Designing a nanobody against a bacterial SMP-30/gluconolactonase/LRE-like protein

A tryptophan sits in a loop of this target, a bacterial protein with an SMP-30/gluconolactonase/LRE-like domain, and offers its broad ring to a binder. The site also takes in strands bearing a tyrosine, a histidine and a run of arginines. Every structure and binding effect described here is computed, and nothing has been measured.

The target sequence: MDRYEGKRLNRPNDVVCKSDGSLWFTDPGLRVPLAERELPYAGVYRIAADGVVTLMADCEYPNGLAFSPDERTLYVANTRWTAYIHAFELDAAGKVLRRRIFADMSSDEPDGVPDGMKVDVEGRVYCTGPGGTWVFAADGRRLGIIRTPEIPANLAFGGPDLKTLFFTARTSIYTLRVTTPGQPHPWYRVRKG

The starting design, a 122-residue nanobody: QVQLQESGGGLVQPGGSLRLSCSASGSISMIYSMGWYRQALGKQRELVANINYRGIPDYIDSVKGRFTISRDNAKNMVYLQMNSLKPEDTAVYFCNALVILDLKTGEYDYYWGQGTQVTVSS

The two are predicted to dock like this:
């Protein structure tokens, strides 16, 4: 579902929905020729329910993004020129209060860059990257790397219990059963805070 | 507060060389990465070269083989050696840094220099 119809974007890499109905997306800028760029900066953007677009934070090369379970932190993968994950701490209105390096993803692995990202209900951060999909605890400690035959570009939690990880790679989709479910899409959680 | 100061710009003929320098000073816990952006007249600012805290460089394709970025962590300096300069390299060059402000939390911000003009003209 594309909620941005009628508004030209540079070539958004990823998008997430927040529980307040706003949409948050990354636009790296570098994938769209300069003559076609309509937004001034690579960064994280927010579309309010009324359609107003705001730049929330500038980034080097933002890609995958995902909220923490309480939506007080937004994680954003930086694909290049430096491999890391941002953590943006947000107030209740979504204003960025501060920004920090959540995790360094530098590696000697020949293939893979920080790209797709998801967060489970316990706050673990899953980010595709060098050599596979990196898994971090909420405090930024790396728990391990899930290796698949191909390096995936993105992933999703799915299945009826949200305990199946789907990894989307160039030629294949790989799956893995996990013990902690992913977060349900906010659209189906009729919530007010 | 962190301040970045560029130097080394100037006027040079096609095929010539220049070396840009950028120093970082102020309340710095760690410089996570440093780089150079450029902005030609009438164009948007673009990243040219970047080097992370481990010394790993990256470049846009149009400058690969001609430009070399390096850093001196002890002095909080980054350098851009620009060889085989072309008229299309004419721009204001800006130093940029991602600076860790608090190592315990990982809090950071981006900082920019004032820019230094590079003009490549016969």
């Amino acid at each position: 579902m594309d909620r941005y119809e009628g508004k030209r974007l540079n070539r958004p890499n990823d998008v997430v929905c927040k529980s307040d109905g706003s949409l948050w997306f990354t636009d790296p800028g570098l994938r769209v020729p300069l003559a076609e760029r309509e937004l001034p900066y690579a960064g994280v953007y927010r579309i309010a329910a009324d359609g107003v677009v705001t730049l929330m934070a500038d980034c080097e090369y933002p890609n995958g993004l995902a909220f923490s379970p309480d939506e007080r932190t937004l994680y954003v993968a930086n694909t290049r020129w430096t491999a890391y994950i941002h953590a943006f701490e947000l107030d209740a209105a979504g204003k960025v209060l501060r920004r920090r390096i959540f995790a360094d993803m530098s590696s000697d692995e020949p293939d893979g860059v920080p790209d797709g990202m998801k967060v489970d209900v316990e706050g673990r951060v899953y980010c595709t990257g060098p050599g596979g999909t990196w898994v971090f605890a909420a405090d930024g400690r790396r728990l391990g790397i899930i290796r698949t035959p191909e390096i995936p570009a993105n992933l999703a939690f799915g299945g009826p219990d949200l305990k199946t990880l789907f990894f989307t790679a160039r030629t294949s989709i790989y799956t893995l059963r996990v013990t902690t479910p992913g977060q349900p899409h906010p659209w189906y959680r009729v919530r007010k805070g | 507060q962190v301040q970045l100061q560029e130097s080394g710009g100037g006027l040079v003929q096609p095929g010539g060389s220049l070396r840009l320098s950028c120093s970082a000073s102020g309340s710095i816990s760690m410089i996570y990465s440093m780089g150079w952006y450029r902005q030609a007249l009438g164009k948007q600012r673009e990243l040219v070269a970047n080097i992370n805290y481990r010394g790993i460089p990256d470049y846009i394709d149009s400058v690969k083989g001609r430009f070399t970025i390096s850093r001196d962590n002890a002095k909080n300096m980054v350098y851009l050696q620009m060889n085989s300069l072309k008229p299309e390299d004419t721009a204001v060059y800006f130093c940029n840094a991602l600076v860790i402000l608090d190592l315990k939390t990982g809090e950071y911000d981006y900082y920019w220099g004032q820019g230094t003009q590079v003009t490549v003209s016969s």

Numbering runs sequentially along each chain and follows no antibody scheme. At the start, binder residues L47, N50, D58 and I60 surround target W81, while the binder's CDR3 loop lies along the target strand from R98 to I101. Each round makes one or more swaps in the parent, the best design so far, and is judged against it.

Round 1 tries Y108W in CDR3. The tyrosine hydrogen-bonds to target H86 and R99, pairs its backbone with that of R99, and rests against R99, R100 and I101. Predicted binding is much weaker, and the swap is dropped. The variant has no reliable placement on the target. Tryptophan is still aromatic, but its larger ring and missing hydroxyl may not suit this spot.

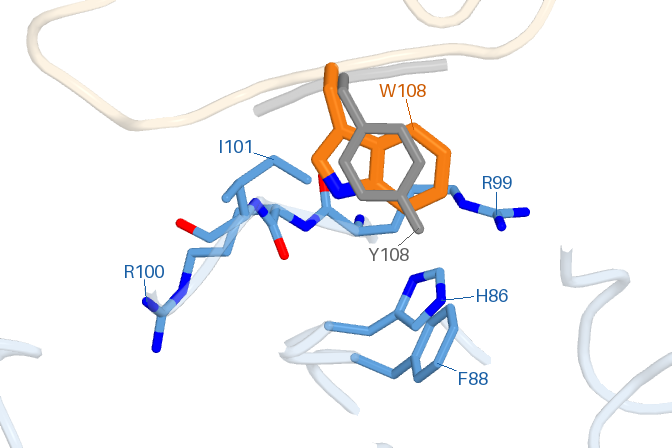
Y108W laid onto the parent's pose near target H86, F88 and R99 to I101, with the old side chain gray, the new one orange and target residues blue. Throughout, dashed lines are the polar contacts of just the one model drawn; the text follows the consensus of the predictions, so the two can differ.

Round 2 makes S33H in CDR1, where the serine only grazes target T82. Predicted affinity rises, and this becomes the parent. The histidine lies against target E60 and T82 and hydrogen-bonds to E60, while binder Y32 gains contact with target I101. A polar ring probably fills space that serine leaves empty.

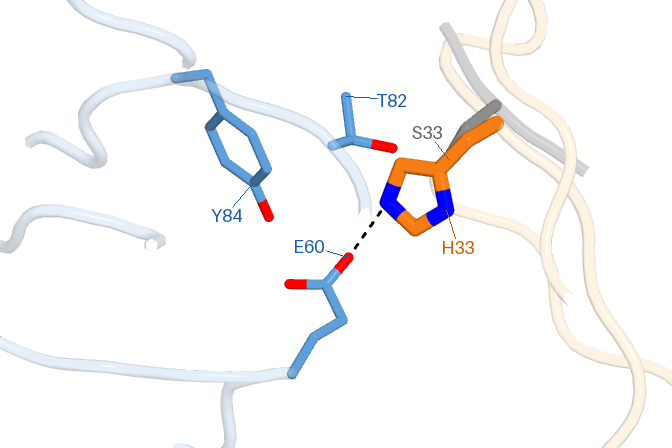
S33H with target E60, T82 and Y84.

Round 3 combines Y32L+G106N. In CDR1, Y32 touches target T82, Y84 and I101 and hydrogen-bonds to D104. In CDR3, G106 makes a backbone hydrogen bond with target I101. The pair outperforms the parent in silico, and both swaps carry forward.

L32 keeps only the contact with Y84, while N106 holds the backbone bond and also leans on I101. Binder N50 trades its hydrogen bond to target T82 for one to the W81 backbone, the backbone of binder Y59 bonds to target R80, and binder Y53 lets go of target D104. The gain may come from this resettling, but the round cannot divide the credit between the swaps.

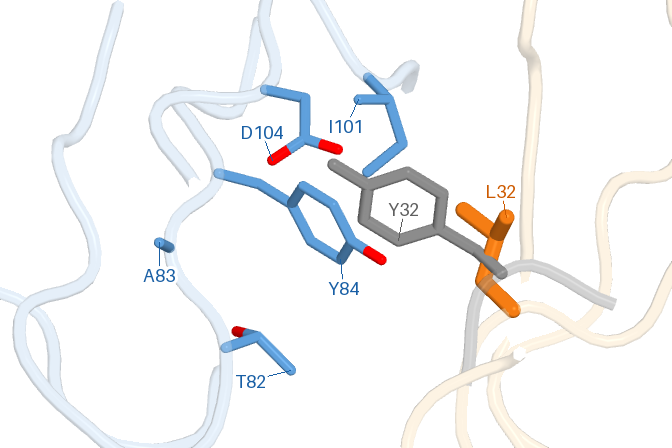
Y32L with target T82, A83, Y84, I101 and D104.

Round 4 pairs L98G+Y108S in CDR3. L98 rests on target Y84, and Y108 spans target H86 and R99 to I101. Predicted binding is sharply reduced, so the parent stays. G98 makes no lasting contact, and S108 keeps only the backbone bond to R99 and a contact with I101. Both swaps remove bulk from the interface, and either could account for the loss.

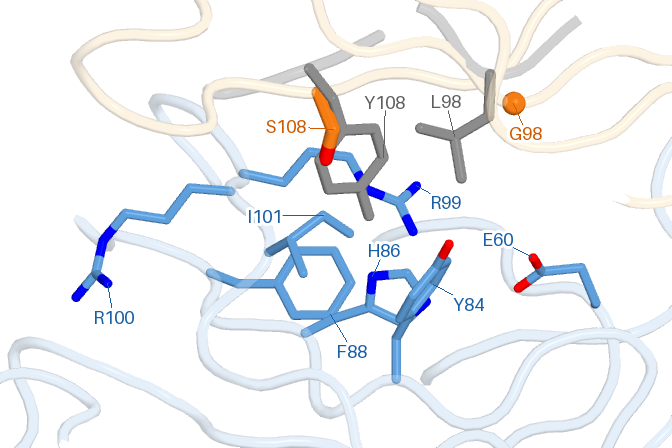
L98G+Y108S with target E60, Y84, H86, F88 and R99 to I101.

Round 5 tests Y53R in CDR2, where the tyrosine has had no steady target contact since round 3. The swap is predicted to strengthen binding and joins the parent. The arginine finds no steady partner either, so the contacts do not explain the gain. Long-range attraction to target D104 is possible, but no salt bridge appears.

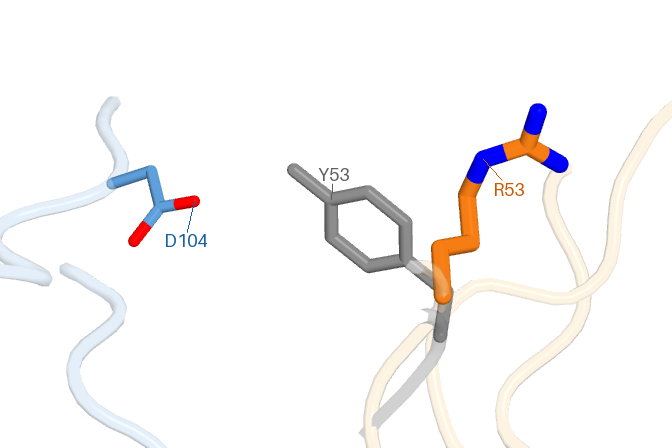
Y53R with target D104.

Round 6 makes Y108R, replacing the ring that hydrogen-bonds to target H86 and lies along R99 to I101. Predicted affinity falls steeply, and the tyrosine is kept. The modelled complex has no dependable arrangement. Besides giving up the ring, the swap puts a positive charge beside target R99 and R100, which may repel it.

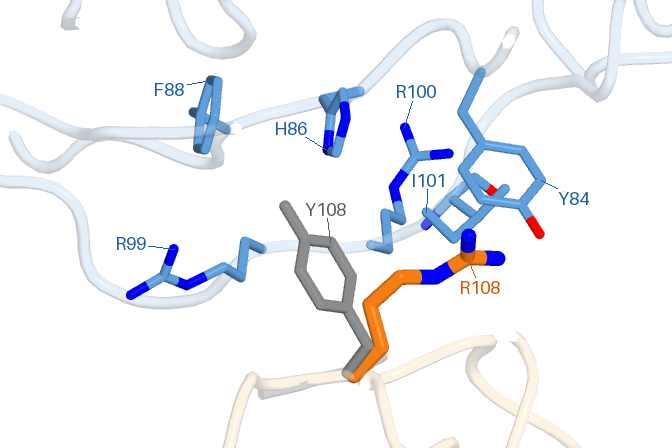
Y108R laid onto the parent's pose near target Y84, H86, F88 and R99 to I101.

Round 7 tries Y59R in CDR2, at a residue that hydrogen-bonds to target R80 through its backbone. Predicted binding is essentially unchanged, and the parent stands. Arginine makes the same bond, which is probably why the side chain matters little here.

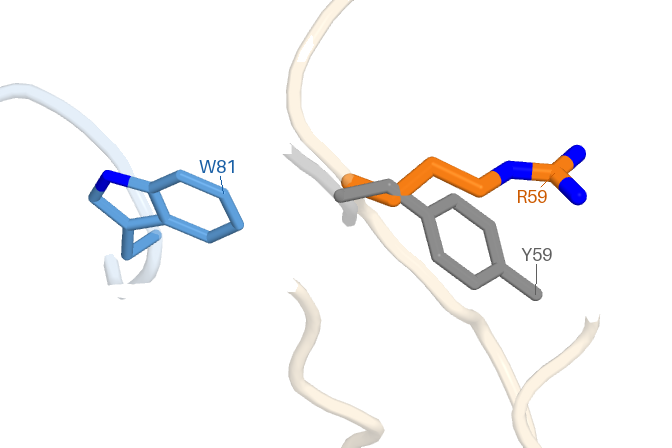
Y59R with target W81.

Round 8 turns to D109Q in CDR3, where the parent's aspartate forms a salt bridge with target R99. The variant performs about as well in silico and is not adopted. Glutamine only brushes R99, but binder Y108 gains a hydrogen bond to that arginine and binder Y110 moves against it. These neighbors may make up for the lost bridge.

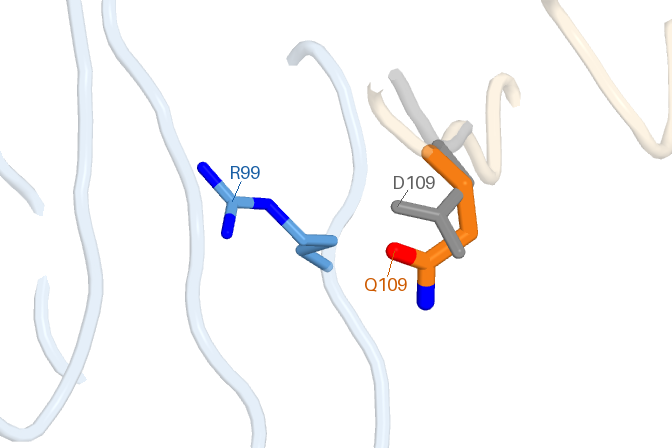
D109Q with target R99.

Round 9 makes Y110G, also in CDR3. This tyrosine lies against target E60 and hydrogen-bonds to it. The swap is predicted to weaken binding greatly and is discarded. Glycine has no stable hold on the target. Binder H33, which in the parent touches and hydrogen-bonds to target Y84, bonds to E60 instead, and binder L32 also leaves Y84. The tyrosine seems both to bind E60 and to help keep CDR1 in position.

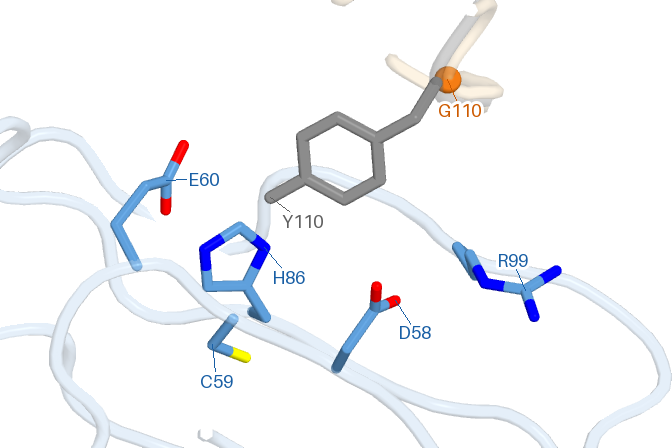
Y110G with target D58, C59, E60, H86 and R99.

In round 10 the swap is Y108L, at the tyrosine that reaches target H86 and covers R99 to I101. It underperforms badly in silico, leaving the parent in place. No trustworthy binding geometry emerges. Leucine is hydrophobic but has neither a flat ring nor a hydroxyl for H86, so a greasy side chain alone appears insufficient.

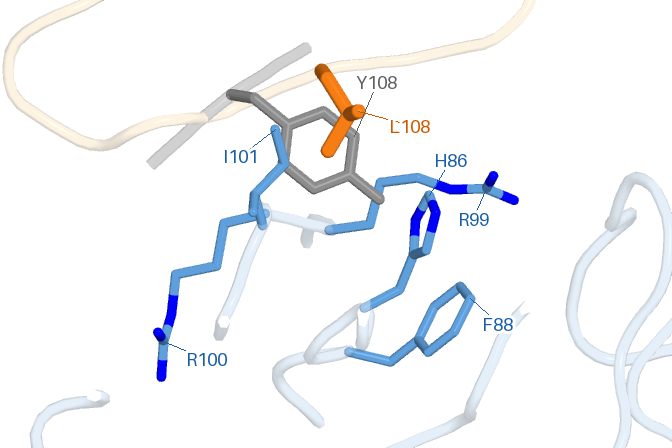
Y108L with target H86, F88 and R99 to I101.

Round 11 tests D109N, exchanging the aspartate that pairs with target R99 for a neutral residue of similar shape. Predicted affinity holds about level, and D109 stays. Asparagine makes only faint contact with R99, and binder W112 picks up target L39. Taken with round 8, this suggests the salt bridge adds little, perhaps because water competes for both charges.

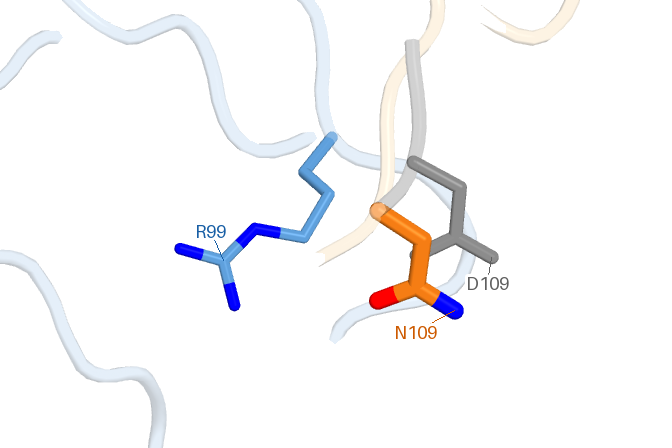
D109N with target R99.

Round 12 brings L32Y+Y59R. Binder L32 rests on target Y84, and the backbone of binder Y59 bonds to target R80. Predicted binding is weaker, and neither swap is kept.

Y32 regains its contacts with target T82, I101 and D104. However, binder H33 leaves target Y84, binder N50 swings from the W81 backbone to T82, and R59 loses the bond to R80. Since Y59R alone is neutral, the tyrosine is the likelier cause, though the swaps may interact. A residue can touch more of the target and still leave its neighbors worse placed.

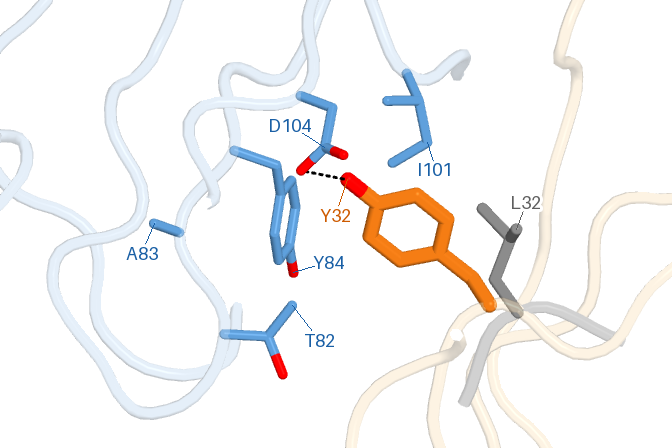
L32Y with target T82, A83, Y84, I101 and D104.

Round 13 joins D58P+Y108M. Binder D58, in CDR2, forms a salt bridge with target R80 and sits against W81, while binder Y108 holds target H86 and R99 to I101. Predicted affinity falls a long way, and the pair is set aside. The nanobody shifts on the target, and P58 makes no steady contact. M108 covers the same residues as tyrosine and keeps the backbone bond, but has no hydrogen bond to H86. With both ends of the interface altered, the blame cannot be assigned.

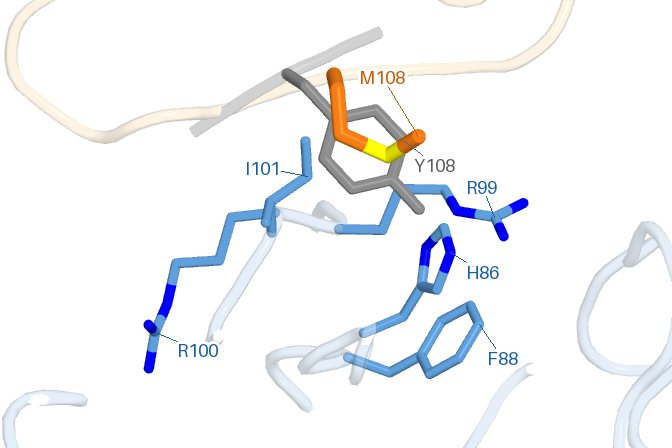
Y108M with target H86, F88 and R99 to I101.

Round 14 makes D58G alone, changing the binder aspartate that meets target R80 and W81. Predicted binding is far weaker, so the aspartate remains. Glycine holds neither residue, binder Y59 loses its backbone bond to R80, and binder H33 comes off target Y84. Unlike D109, this aspartate seems to anchor its surroundings, although its charge and its contact with the tryptophan are not tested separately.

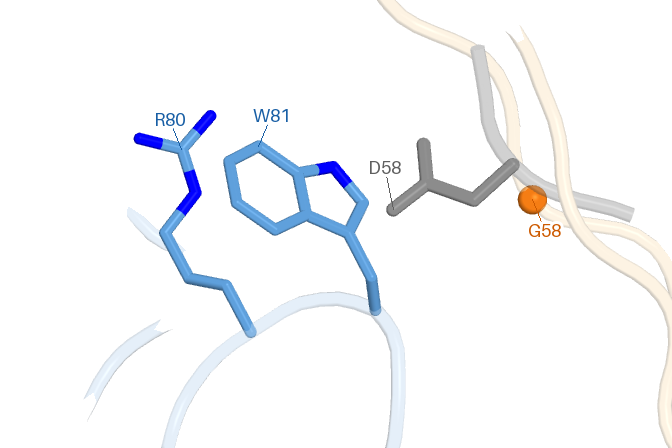
Binder D58G with target R80 and W81.

Round 15 tries N50S+Y110I. In CDR2, N50 touches target W81 and hydrogen-bonds to its backbone, while Y110 engages target E60. Together the swaps are predicted to weaken binding, and the parent is retained. S50 hardly reaches W81, I110 only skims target R99, and binder H33 again loses target Y84. Each swap gives up a hydrogen bond, so both may contribute.

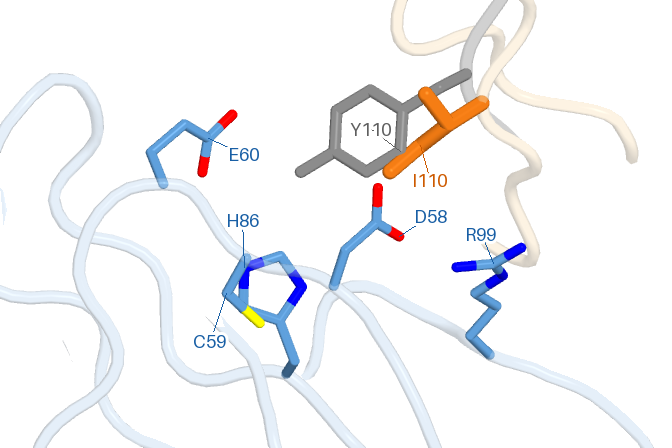
Y110I with target D58, C59, E60, H86 and R99.

Round 16 makes Y110E, replacing the tyrosine bonded to target E60. Predicted binding is greatly reduced, and the swap is not taken. The glutamate ends up near the target's own D58, the nanobody shifts, and binder H33 no longer lies against target Y84. Charge repulsion probably adds to the cost of losing the ring.

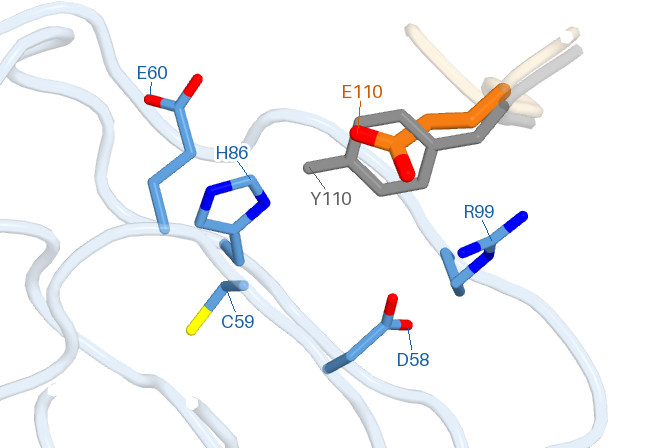
Y110E with target D58, C59, E60, H86 and R99.

The best design overall is the one from round 5, carrying Y32L+S33H+Y53R+G106N. Its predicted binding is much stronger than the starting design's, and its interface is modelled with confidence.

The final sequence: QVQLQESGGGLVQPGGSLRLSCSASGSISMILHMGWYRQALGKQRELVANINRRGIPDYIDSVKGRFTISRDNAKNMVYLQMNSLKPEDTAVYFCNALVILDLKTNEYDYYWGQGTQVTVSS

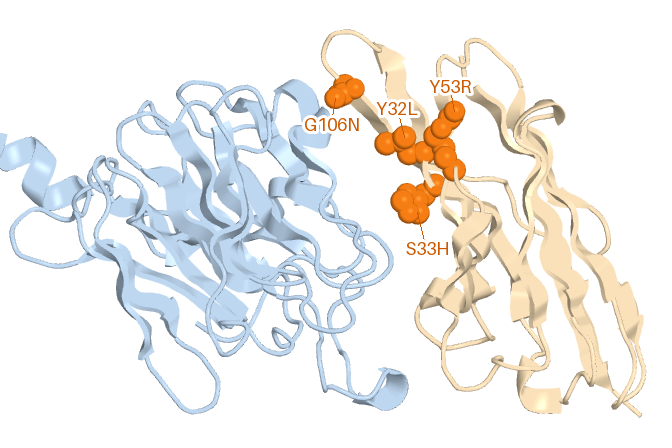
The final complex, with the target pale blue, the binder pale orange and the side chains that differ from the start shown as orange spheres.

The predictions favor a binder that holds both the target's W81 loop and its strand from R98 to I101. At the loop, they favor an aspartate at binder position 58 to meet R80 and W81, with L47, N50 and I60 around the tryptophan, though those are not tested individually. Along the strand, they favor backbone pairing from binder positions 106 and 108, and a tyrosine at 108, whose ring covers R99 to I101 while it hydrogen-bonds to H86.

Between these regions, the target's E60 is best served by tyrosine at binder position 110, and its T82 and Y84 by histidine at 33. Leucine at 32, asparagine at 106 and arginine at 53 complete the favored set, with less certain roles. Binder positions 59 and 109 tolerate the single swaps tried. The predictions argue against replacing Y108, putting glycine at binder positions 58 or 110, and bringing a negative charge up to the target's acidic D58 and E60.